# Minibinder variants against a DUF309 domain-containing protein

The binder covered a surface made of one helix near the target's N terminus and the loops at both ends of its chain. Aromatic and aliphatic side chains formed the middle of this patch, with acidic ones along its edge. The target was a DUF309 domain-containing protein from Bacilli, possibly one domain of a longer chain, and the binder was a helical minibinder of 64 residues.

Target sequence: MLYPKEYYEFFICFNEGDYYTCHDLLEEMWMEDKANLFFKGLLQMSVAIYHYEYGNVKGARLMMRAAHSYLQSYRPKHWGLDLEKVYGFISACLSIIPETIDTIPYEEVKTLPVLPHIYLFLEDD

Starting binder: MERVTRREFRQLARAALRLIFTNPNPRKRREARRVLRSLLREGVDDPGVEEVARRLRAVLLAPQ

Computed backbone of the complex, before any changes:
């Protein structure tokens, strides 16, 4: 099966930390299949990281929880993506994102705990 | 040999993605990224895809 080009580009952009572009790519795919919680889950995960980097800690926490919920049924693997690895990443992020902070100024974001690092790869079906 | 199947297209894209983010040679990472983006732009049914696929295979198979 041939995936949409936006899906391949998502992997590149996500691994490069361009979470804003990830939002645009995933939204394009989701607009064509609005019932697709896989795209919505990946979108929420990417946007959560984006918000965290800009000081919206509460938004990041809520969106990461949503990603966790949306991606649950796609475990262990979907569209060549290892969802066990992704689920572990989301869980680690949720354990790190502060529960007592809502927002902080962008210039203070460097004081936040650092989220774990992940690269996403396509696997054999 | 020149024809790119949907399976080969997917395999090349997957291998390139892994190379871009794991290979220790930064020139090779940059070249794979550029050629992968060209492959994605062409699409499997575009007449230019065979040339781009050949270039990507060369990047993937080249020694360090």
């Amino acid at each position: 099966m041939l995936y949409p080009k936006e899906y391949y580009e998502f992997f590149i952009c996500f691994n490069e930390g361009d979470y804003y572009t990830c939002h645009d790519l995933l939204e394009e795919m989701w607009m064509e299949d609005k019932a697709n919680l896989f795209f919505k889950g990946l979108l929420q995960m990417s946007v959560a990281i984006y918000h965290y980097e800009y000081g919206n800690v509460k938004g990041a926490r809520l969106m990461m929880r949503a990603a966790h919920s949306y991606l649950q049924s796609y475990r262990p693997k979907h569209w060549g993506l290892d969802l066990e690895k992704v689920y572990g990443f989301i869980s680690a992020c949720l354990s790190i994102i502060p529960e007592t902070i809502d927002t902080i100024p962008y210039e203070e974001v460097k004081t936040l705990p650092v989220l774990p690092h992940i690269y996403l790869f396509l696997e054999d079906d | 040999m020149e024809r790119v199947t949907r399976r080969e297209f997917r395999q090349l894209a997957r291998a390139a993605l892994r190379l871009i983010f794991t290979n220790p040679n930064p020139r090779k990472r940059r070249e794979a990224r550029r050629v992968l983006r060209s492959l994605l732009r062409e699409g499997v049914d575009d007449p230019g895809v065979e040339e781009v696929a050949r270039r990507l295979r060369a990047v993937l198979l080249a020694p360090q």

All structures and outcomes here came from a model's predictions, and nothing was measured in a laboratory. Each candidate was built on and compared with the baseline, meaning the best design up to that point.

## 1. Positions 6 and 64

With glutamate in place of Arg6 and asparagine in place of Gln64, predicted binding was stronger. Position 6, on the binder's first helix, lay against target Leu2 before and after, while the terminal position 64 had no lasting contact. Reversing a charge may have eased repulsion within this arginine-rich helix, but the contacts did not explain the gain. Both mutations entered the baseline.

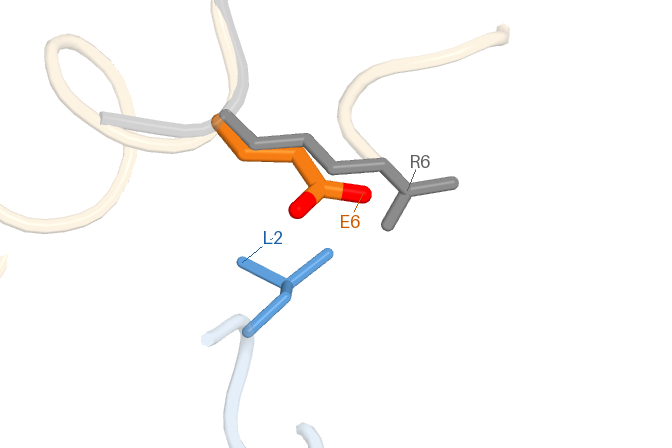
Glutamate (orange) in place of Arg6 (gray), beside target Leu2 (blue). These views use one predicted model apiece and draw its polar contacts as dashes; the text counts only contacts that most of the models share.

## 2. Positions 9 and 41

Glutamine in place of Phe9 and glutamate in place of Arg41 made the modelled interface deteriorate sharply. Gln9 still reached target Leu2, but binder Glu6 and Val44 left that residue, with Glu6 hydrogen-bonding to the backbone of target Met1. Position 41 stayed off the target. A polar amide may be a poor partner for leucine, though the charge reversal could also have contributed. Neither mutation was kept.

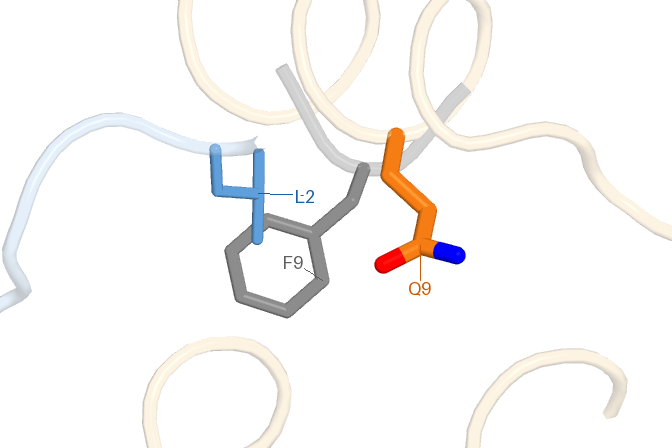
Glutamine in place of Phe9, beside target Leu2.

## 3. Positions 21 and 44

Leucine in place of Phe21, with isoleucine in place of Val44, left predicted binding about the same. Phe21, on the first helix, had spanned target Ile12, Asn15, Glu16, Tyr119 and Phe121. Leucine gave up Ile12 and Glu16, while binder Arg33 picked up Ile12 and loop position 44 stayed on target Leu2. A smaller hydrophobic side chain seemed adequate here, but the baseline stood.

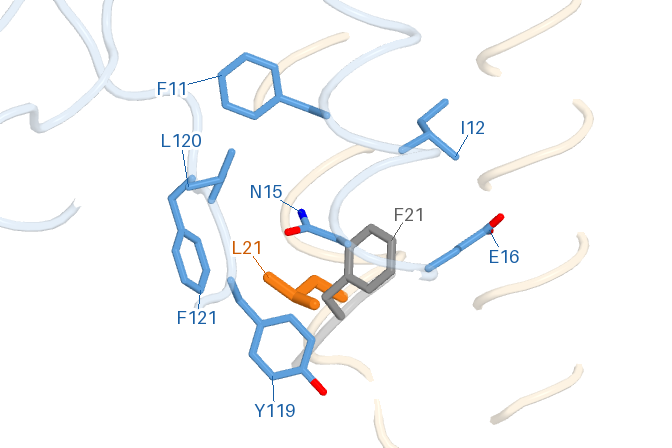
Leucine in place of Phe21, among target Ile12, Asn15, Glu16, Tyr119 and Phe121.

## 4. Positions 10 and 17

Aspartate in place of Arg10 and isoleucine in place of Leu17 were predicted to stabilize the complex. Both sat on the first helix. Arg10 had hydrogen-bonded to the backbone of target Met1, whereas Asp10 bonded to target Tyr8, whose hydroxyl suits a carboxylate. Ile17 kept target Phe11 and Phe121 and exchanged Ile12 for Tyr8. Closer engagement of that tyrosine was a plausible cause, and the two mutations were carried forward together.

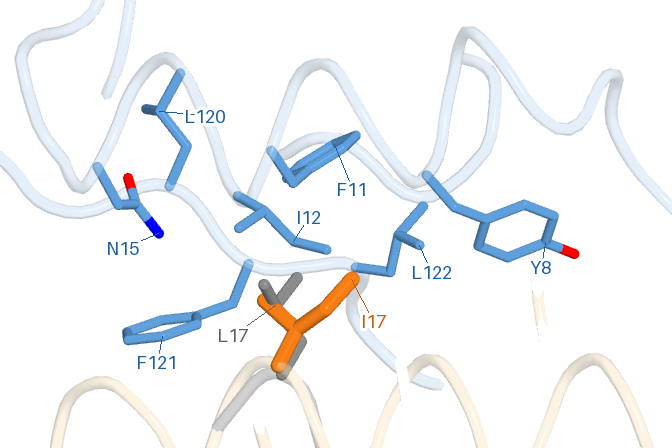
Isoleucine in place of Leu17, with target Tyr8, Phe11, Ile12 and Phe121.

## 5. Positions 21 and 44

The candidate with glutamine in place of Phe21 and arginine in place of Val44 was far less likely to bind, by the model, and was dropped. Position 44 only grazed target Met1 either way. Gln21 kept target Asn15, Tyr119 and Phe121, just as leucine had. That comparison pointed to polarity beside the aromatic rings, more than lost reach, although Arg44 could not be ruled out.

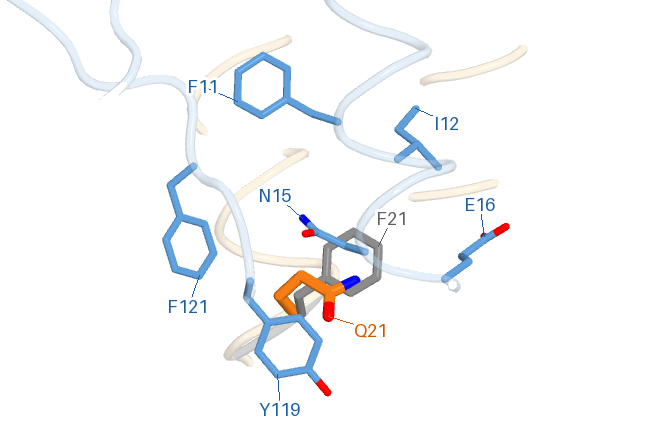
Glutamine in place of Phe21, with target Ile12, Asn15, Tyr119 and Phe121.

## 6. Positions 4 and 49

Leucine in place of Val4 and alanine in place of Val49 made little difference to predicted binding. Neither site, one in a loop and one in the third helix, touched the target consistently. New contacts elsewhere, including binder Phe9 against target Tyr8, brought no net benefit, and the baseline remained.

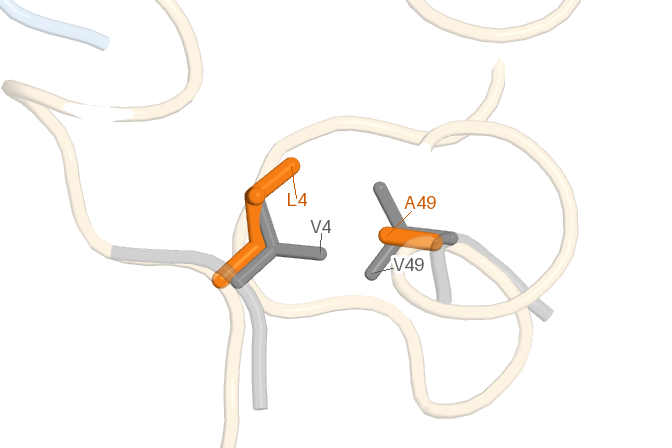
Leucine in place of Val4 and alanine in place of Val49, with no target residue nearby.

## 7. Positions 9 and 17

Leucine in place of Phe9 and tryptophan in place of Ile17 were predicted to destabilize the complex severely. Phe9 had rested on target Met1, and Ile17 among target Tyr8, Phe11 and Phe121. The model could not place this candidate reliably, so its new contacts were unknown. The indole may have been too bulky for that aromatic cluster. Both mutations were discarded.

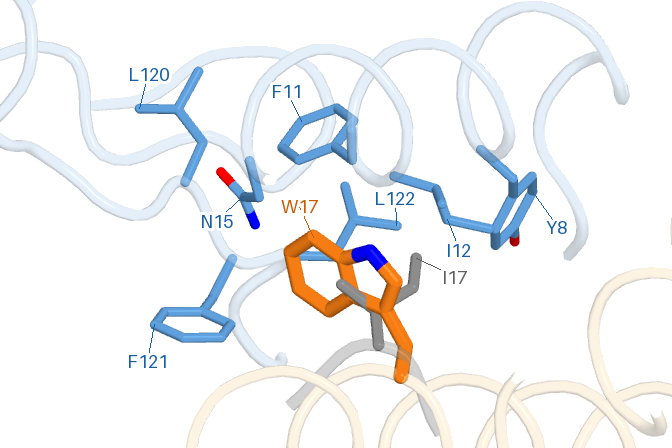
Tryptophan in place of Ile17, with target Tyr8, Phe11 and Phe121.

## 8. Positions 9 and 40

With methionine in place of Phe9 and arginine in place of Leu40, the modelled interface was about as good as before. Met9 preserved a hydrophobic contact with target Met1. On the second helix, position 40 left target Tyr8 for Glu6, Glu9 and Leu25, and both Arg40 and binder Arg37 formed salt bridges with that Glu9. Charge pairing may have offset the lost packing. The baseline did not change.

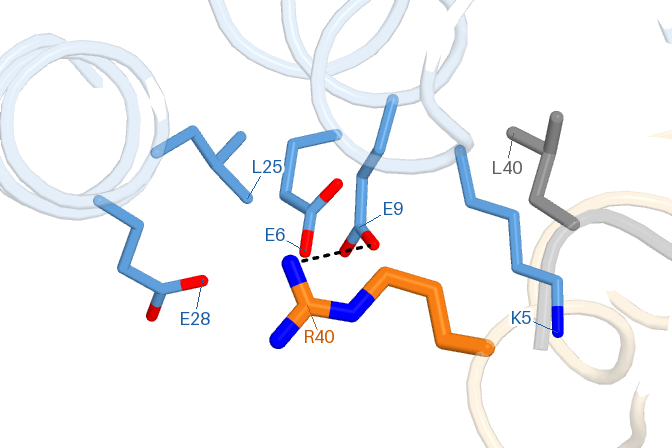
Arginine in place of Leu40 near target Glu6, Glu9 and Leu25, with the old binder overlaid on the new pose.

## 9. Position 61

Arginine in place of Leu61 left predicted binding essentially level and was not adopted. Neither side chain at this third-helix site held a contact with the target, which probably explained why so different a residue was tolerated.

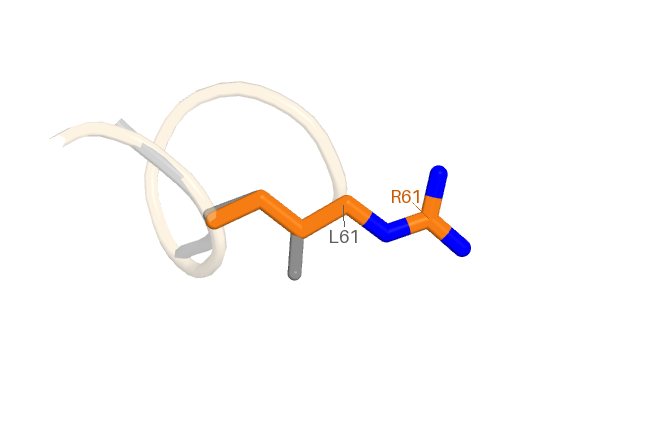
Arginine in place of Leu61, with no target residue close by.

## 10. Positions 6 and 18

A candidate carrying methionine in place of Glu6 and lysine in place of Arg18 was about as likely to bind as the baseline, by the model. Position 6 went from resting on target Met1 to brushing Leu2. Arg18, on the first helix, had lain against target Phe121 and formed a salt bridge with Glu123, while lysine merely skimmed Phe121. The bridge therefore looked dispensable, at least with a positive charge retained. Neither mutation advanced.

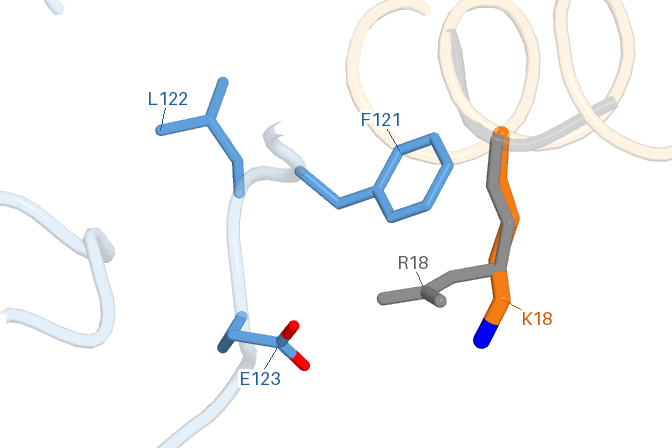
Lysine in place of Arg18, beside target Phe121, Leu122 and Glu123.

## 11. Positions 9 and 18

Asparagine in place of Phe9 and methionine in place of Arg18 gave much weaker predicted binding, so the baseline was retained. Asn9 still met target Met1, but offered little hydrophobic surface. Met18 stayed on target Phe121 and lost the salt bridge to Glu123. Polarity at position 9, the missing charge at position 18, or both could have been responsible.

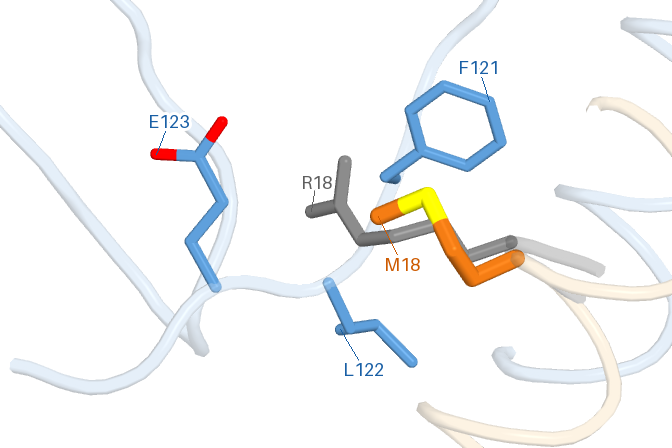
Methionine in place of Arg18, beside target Phe121, Leu122 and Glu123.

## 12. Position 40

Glutamine in place of Leu40 had no clear effect on the predicted stability of the complex. The side chain moved from target Tyr8 to Lys5 and Glu9, hydrogen-bonding to the Lys5 backbone. Like arginine, it apparently found polar partners to make up for leaving the ring. The baseline kept its leucine.

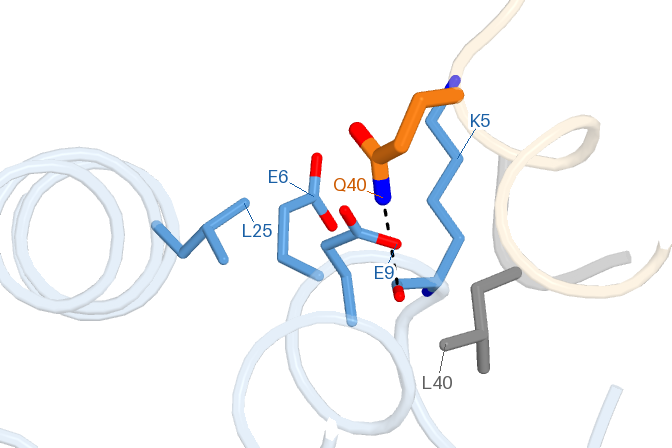
Glutamine in place of Leu40 near target Lys5 and Glu9, with the old binder overlaid on the new pose.

## 13. Positions 17 and 18

With methionine in place of both Ile17 and Arg18, the modelled interface deteriorated greatly, and the candidate was set aside. Met17 kept target Tyr8 and Phe11 but lost Phe121, while Met18 again lacked the bridge to target Glu123. Both changes could have loosened the hold on the target's C-terminal loop, and their shares could not be separated.

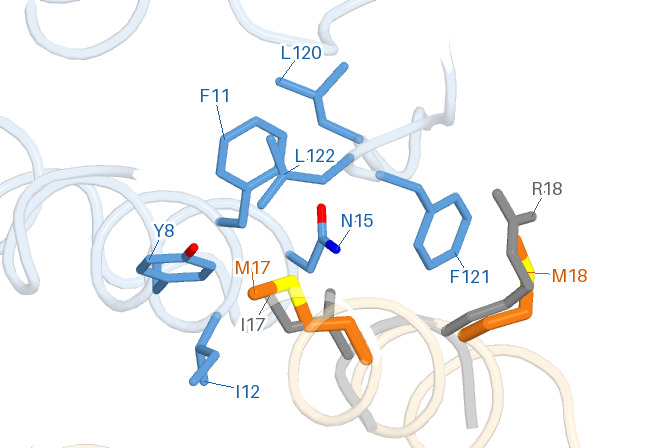
Methionine in place of Ile17 and Arg18, with target Tyr8, Phe11 and Phe121.

## 14. Position 46

Glycine in place of Asp46 improved the modelled interface and joined the baseline. This loop position made no lasting target contact in either form, but binder Glu6 and Val44 both settled against target Leu2. Glycine permits backbone angles that other residues disfavor, so it may have helped the loop present Val44. Any such effect was indirect.

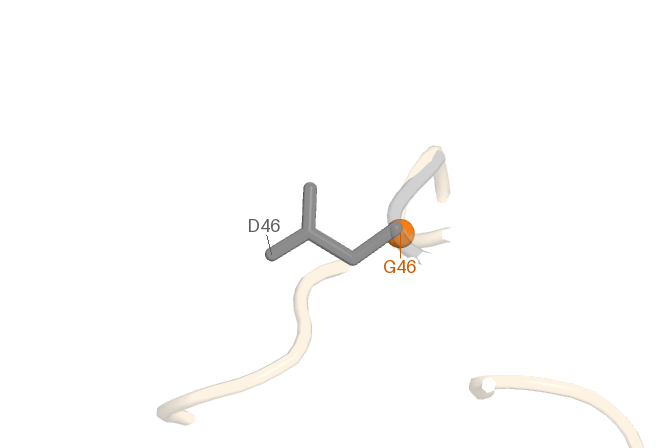
Glycine in place of Asp46, with no target residue near enough to show.

## 15. Positions 18 and 40

Phenylalanine in place of Arg18 and tryptophan in place of Leu40 made predicted binding far weaker. Phe18 touched target Phe121 but could not pair with Glu123. Trp40 spread from target Tyr8 onto Lys5, Glu9 and Ile12, yet binder Ile17 lost Tyr8, and binder Arg14 lost a hydrogen bond to target Tyr3. Crowding or the removed charge may have outweighed the wider contact. Neither mutation was retained.

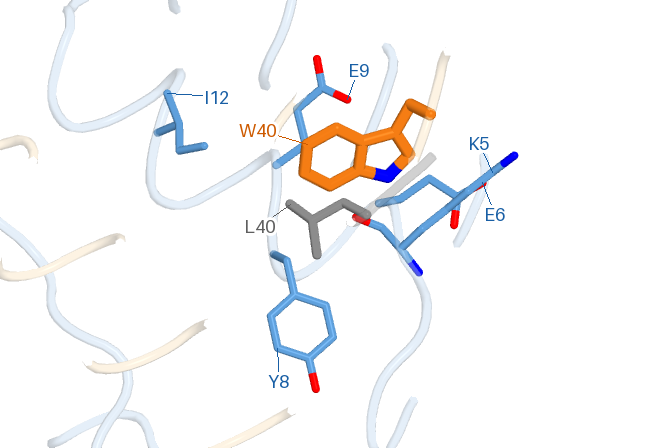
Tryptophan in place of Leu40 near target Lys5, Tyr8, Glu9 and Ile12, with the old binder overlaid on the new pose.

## 16. Positions 17 and 40

Valine in place of both Ile17 and Leu40 was predicted to destabilize the complex, and the baseline held. Val17 retained target Phe11 and Phe121, and Val40 met target Lys5 and Glu9, but both lost Tyr8. Since position 40 had left that ring before without penalty, the shortening at position 17 was the likelier cause, though it was not tested alone.

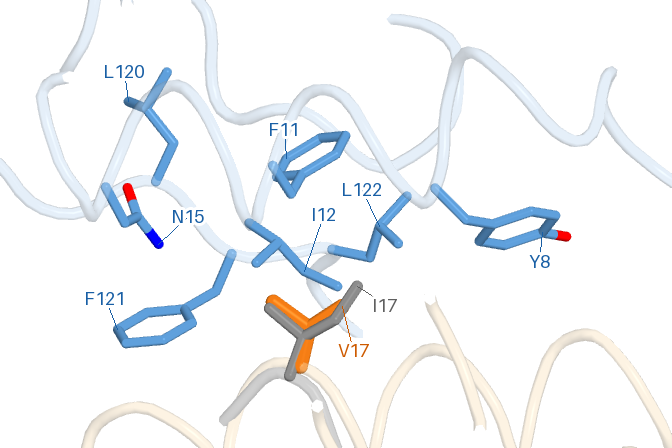
Valine in place of Ile17, with target Tyr8, Phe11 and Phe121.

## 17. Positions 6 and 21

With phenylalanine in place of Glu6 and tyrosine in place of Phe21, the candidate was less likely to bind, by the model, and went no further. Position 6 shifted from target Leu2 to Met1. Tyr21 added hydrogen bonds to target Glu16 and the Ile12 backbone, but binder Ile17 came away from target Tyr8 and Phe121. Accommodating the hydroxyl may have disturbed the neighboring packing, although Phe6 could also have played a part.

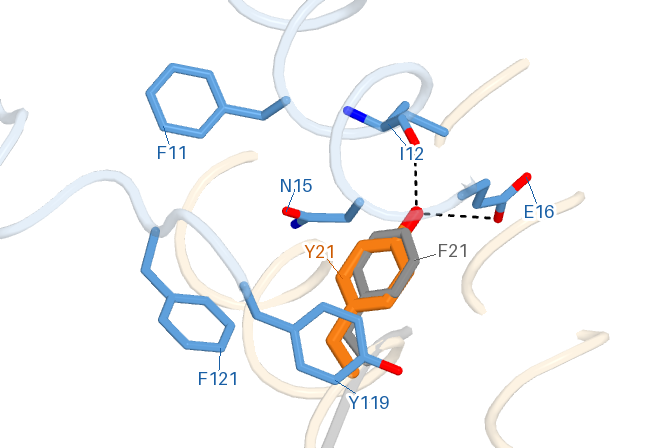
Tyrosine in place of Phe21, among target Ile12, Asn15, Glu16, Tyr119 and Phe121.

## 18. Position 38

Glutamate in place of Ser38 left predicted binding much as it was and was not carried forward. This second-helix site had no persistent target contact before or after, so the new charge apparently found no partner across the interface.

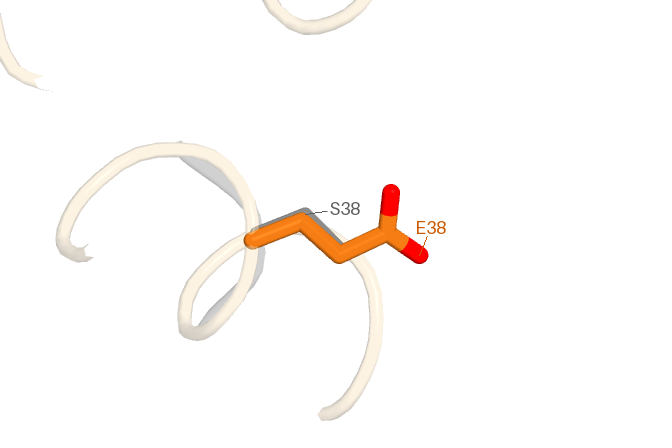
Glutamate in place of Ser38, with no target residue in range.

## The best design

Candidate 14 ranked highest, with predicted binding far stronger than at the start. It carried glutamate in place of Arg6, aspartate in place of Arg10, isoleucine in place of Leu17, glycine in place of Asp46 and asparagine in place of Gln64.

Final binder: MERVTEREFDQLARAAIRLIFTNPNPRKRREARRVLRSLLREGVDGPGVEEVARRLRAVLLAPN

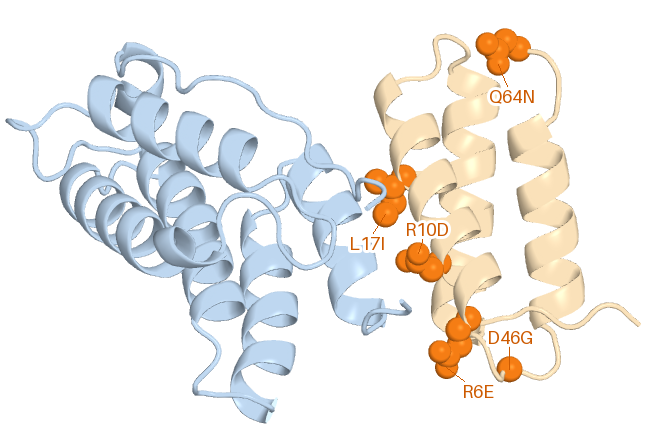
The final complex, with the target pale blue, the binder pale orange and the side chains that differ from the start as orange spheres.

## What this target wants from a binder

The predictions favored a first helix that laid hydrophobic side chains between the target's helix and C-terminal loop. At binder position 17, isoleucine fared best, against target Tyr8, Phe11 and Phe121. Position 21 accepted phenylalanine or leucine, and position 9 accepted phenylalanine or methionine against the target's N terminus.

Around that core, the predictions favored binder Asp10 bonded to target Tyr8, a positive residue at position 18 near target Glu123, and glycine at loop position 46. Binder Arg14 bonded to target Tyr3 and the Glu123 backbone, and binder Arg33 and Arg37 paired with target Glu16, though none of these three was varied. Position 40 tolerated leucine, glutamine or arginine.

By the model, the things to avoid were polar amides at position 9, glutamine or tyrosine at 21, tryptophan, methionine or valine at 17, uncharged hydrophobic residues at 18, and possibly tryptophan or valine at 40. Each came paired with another mutation, so these cautions remained inferences.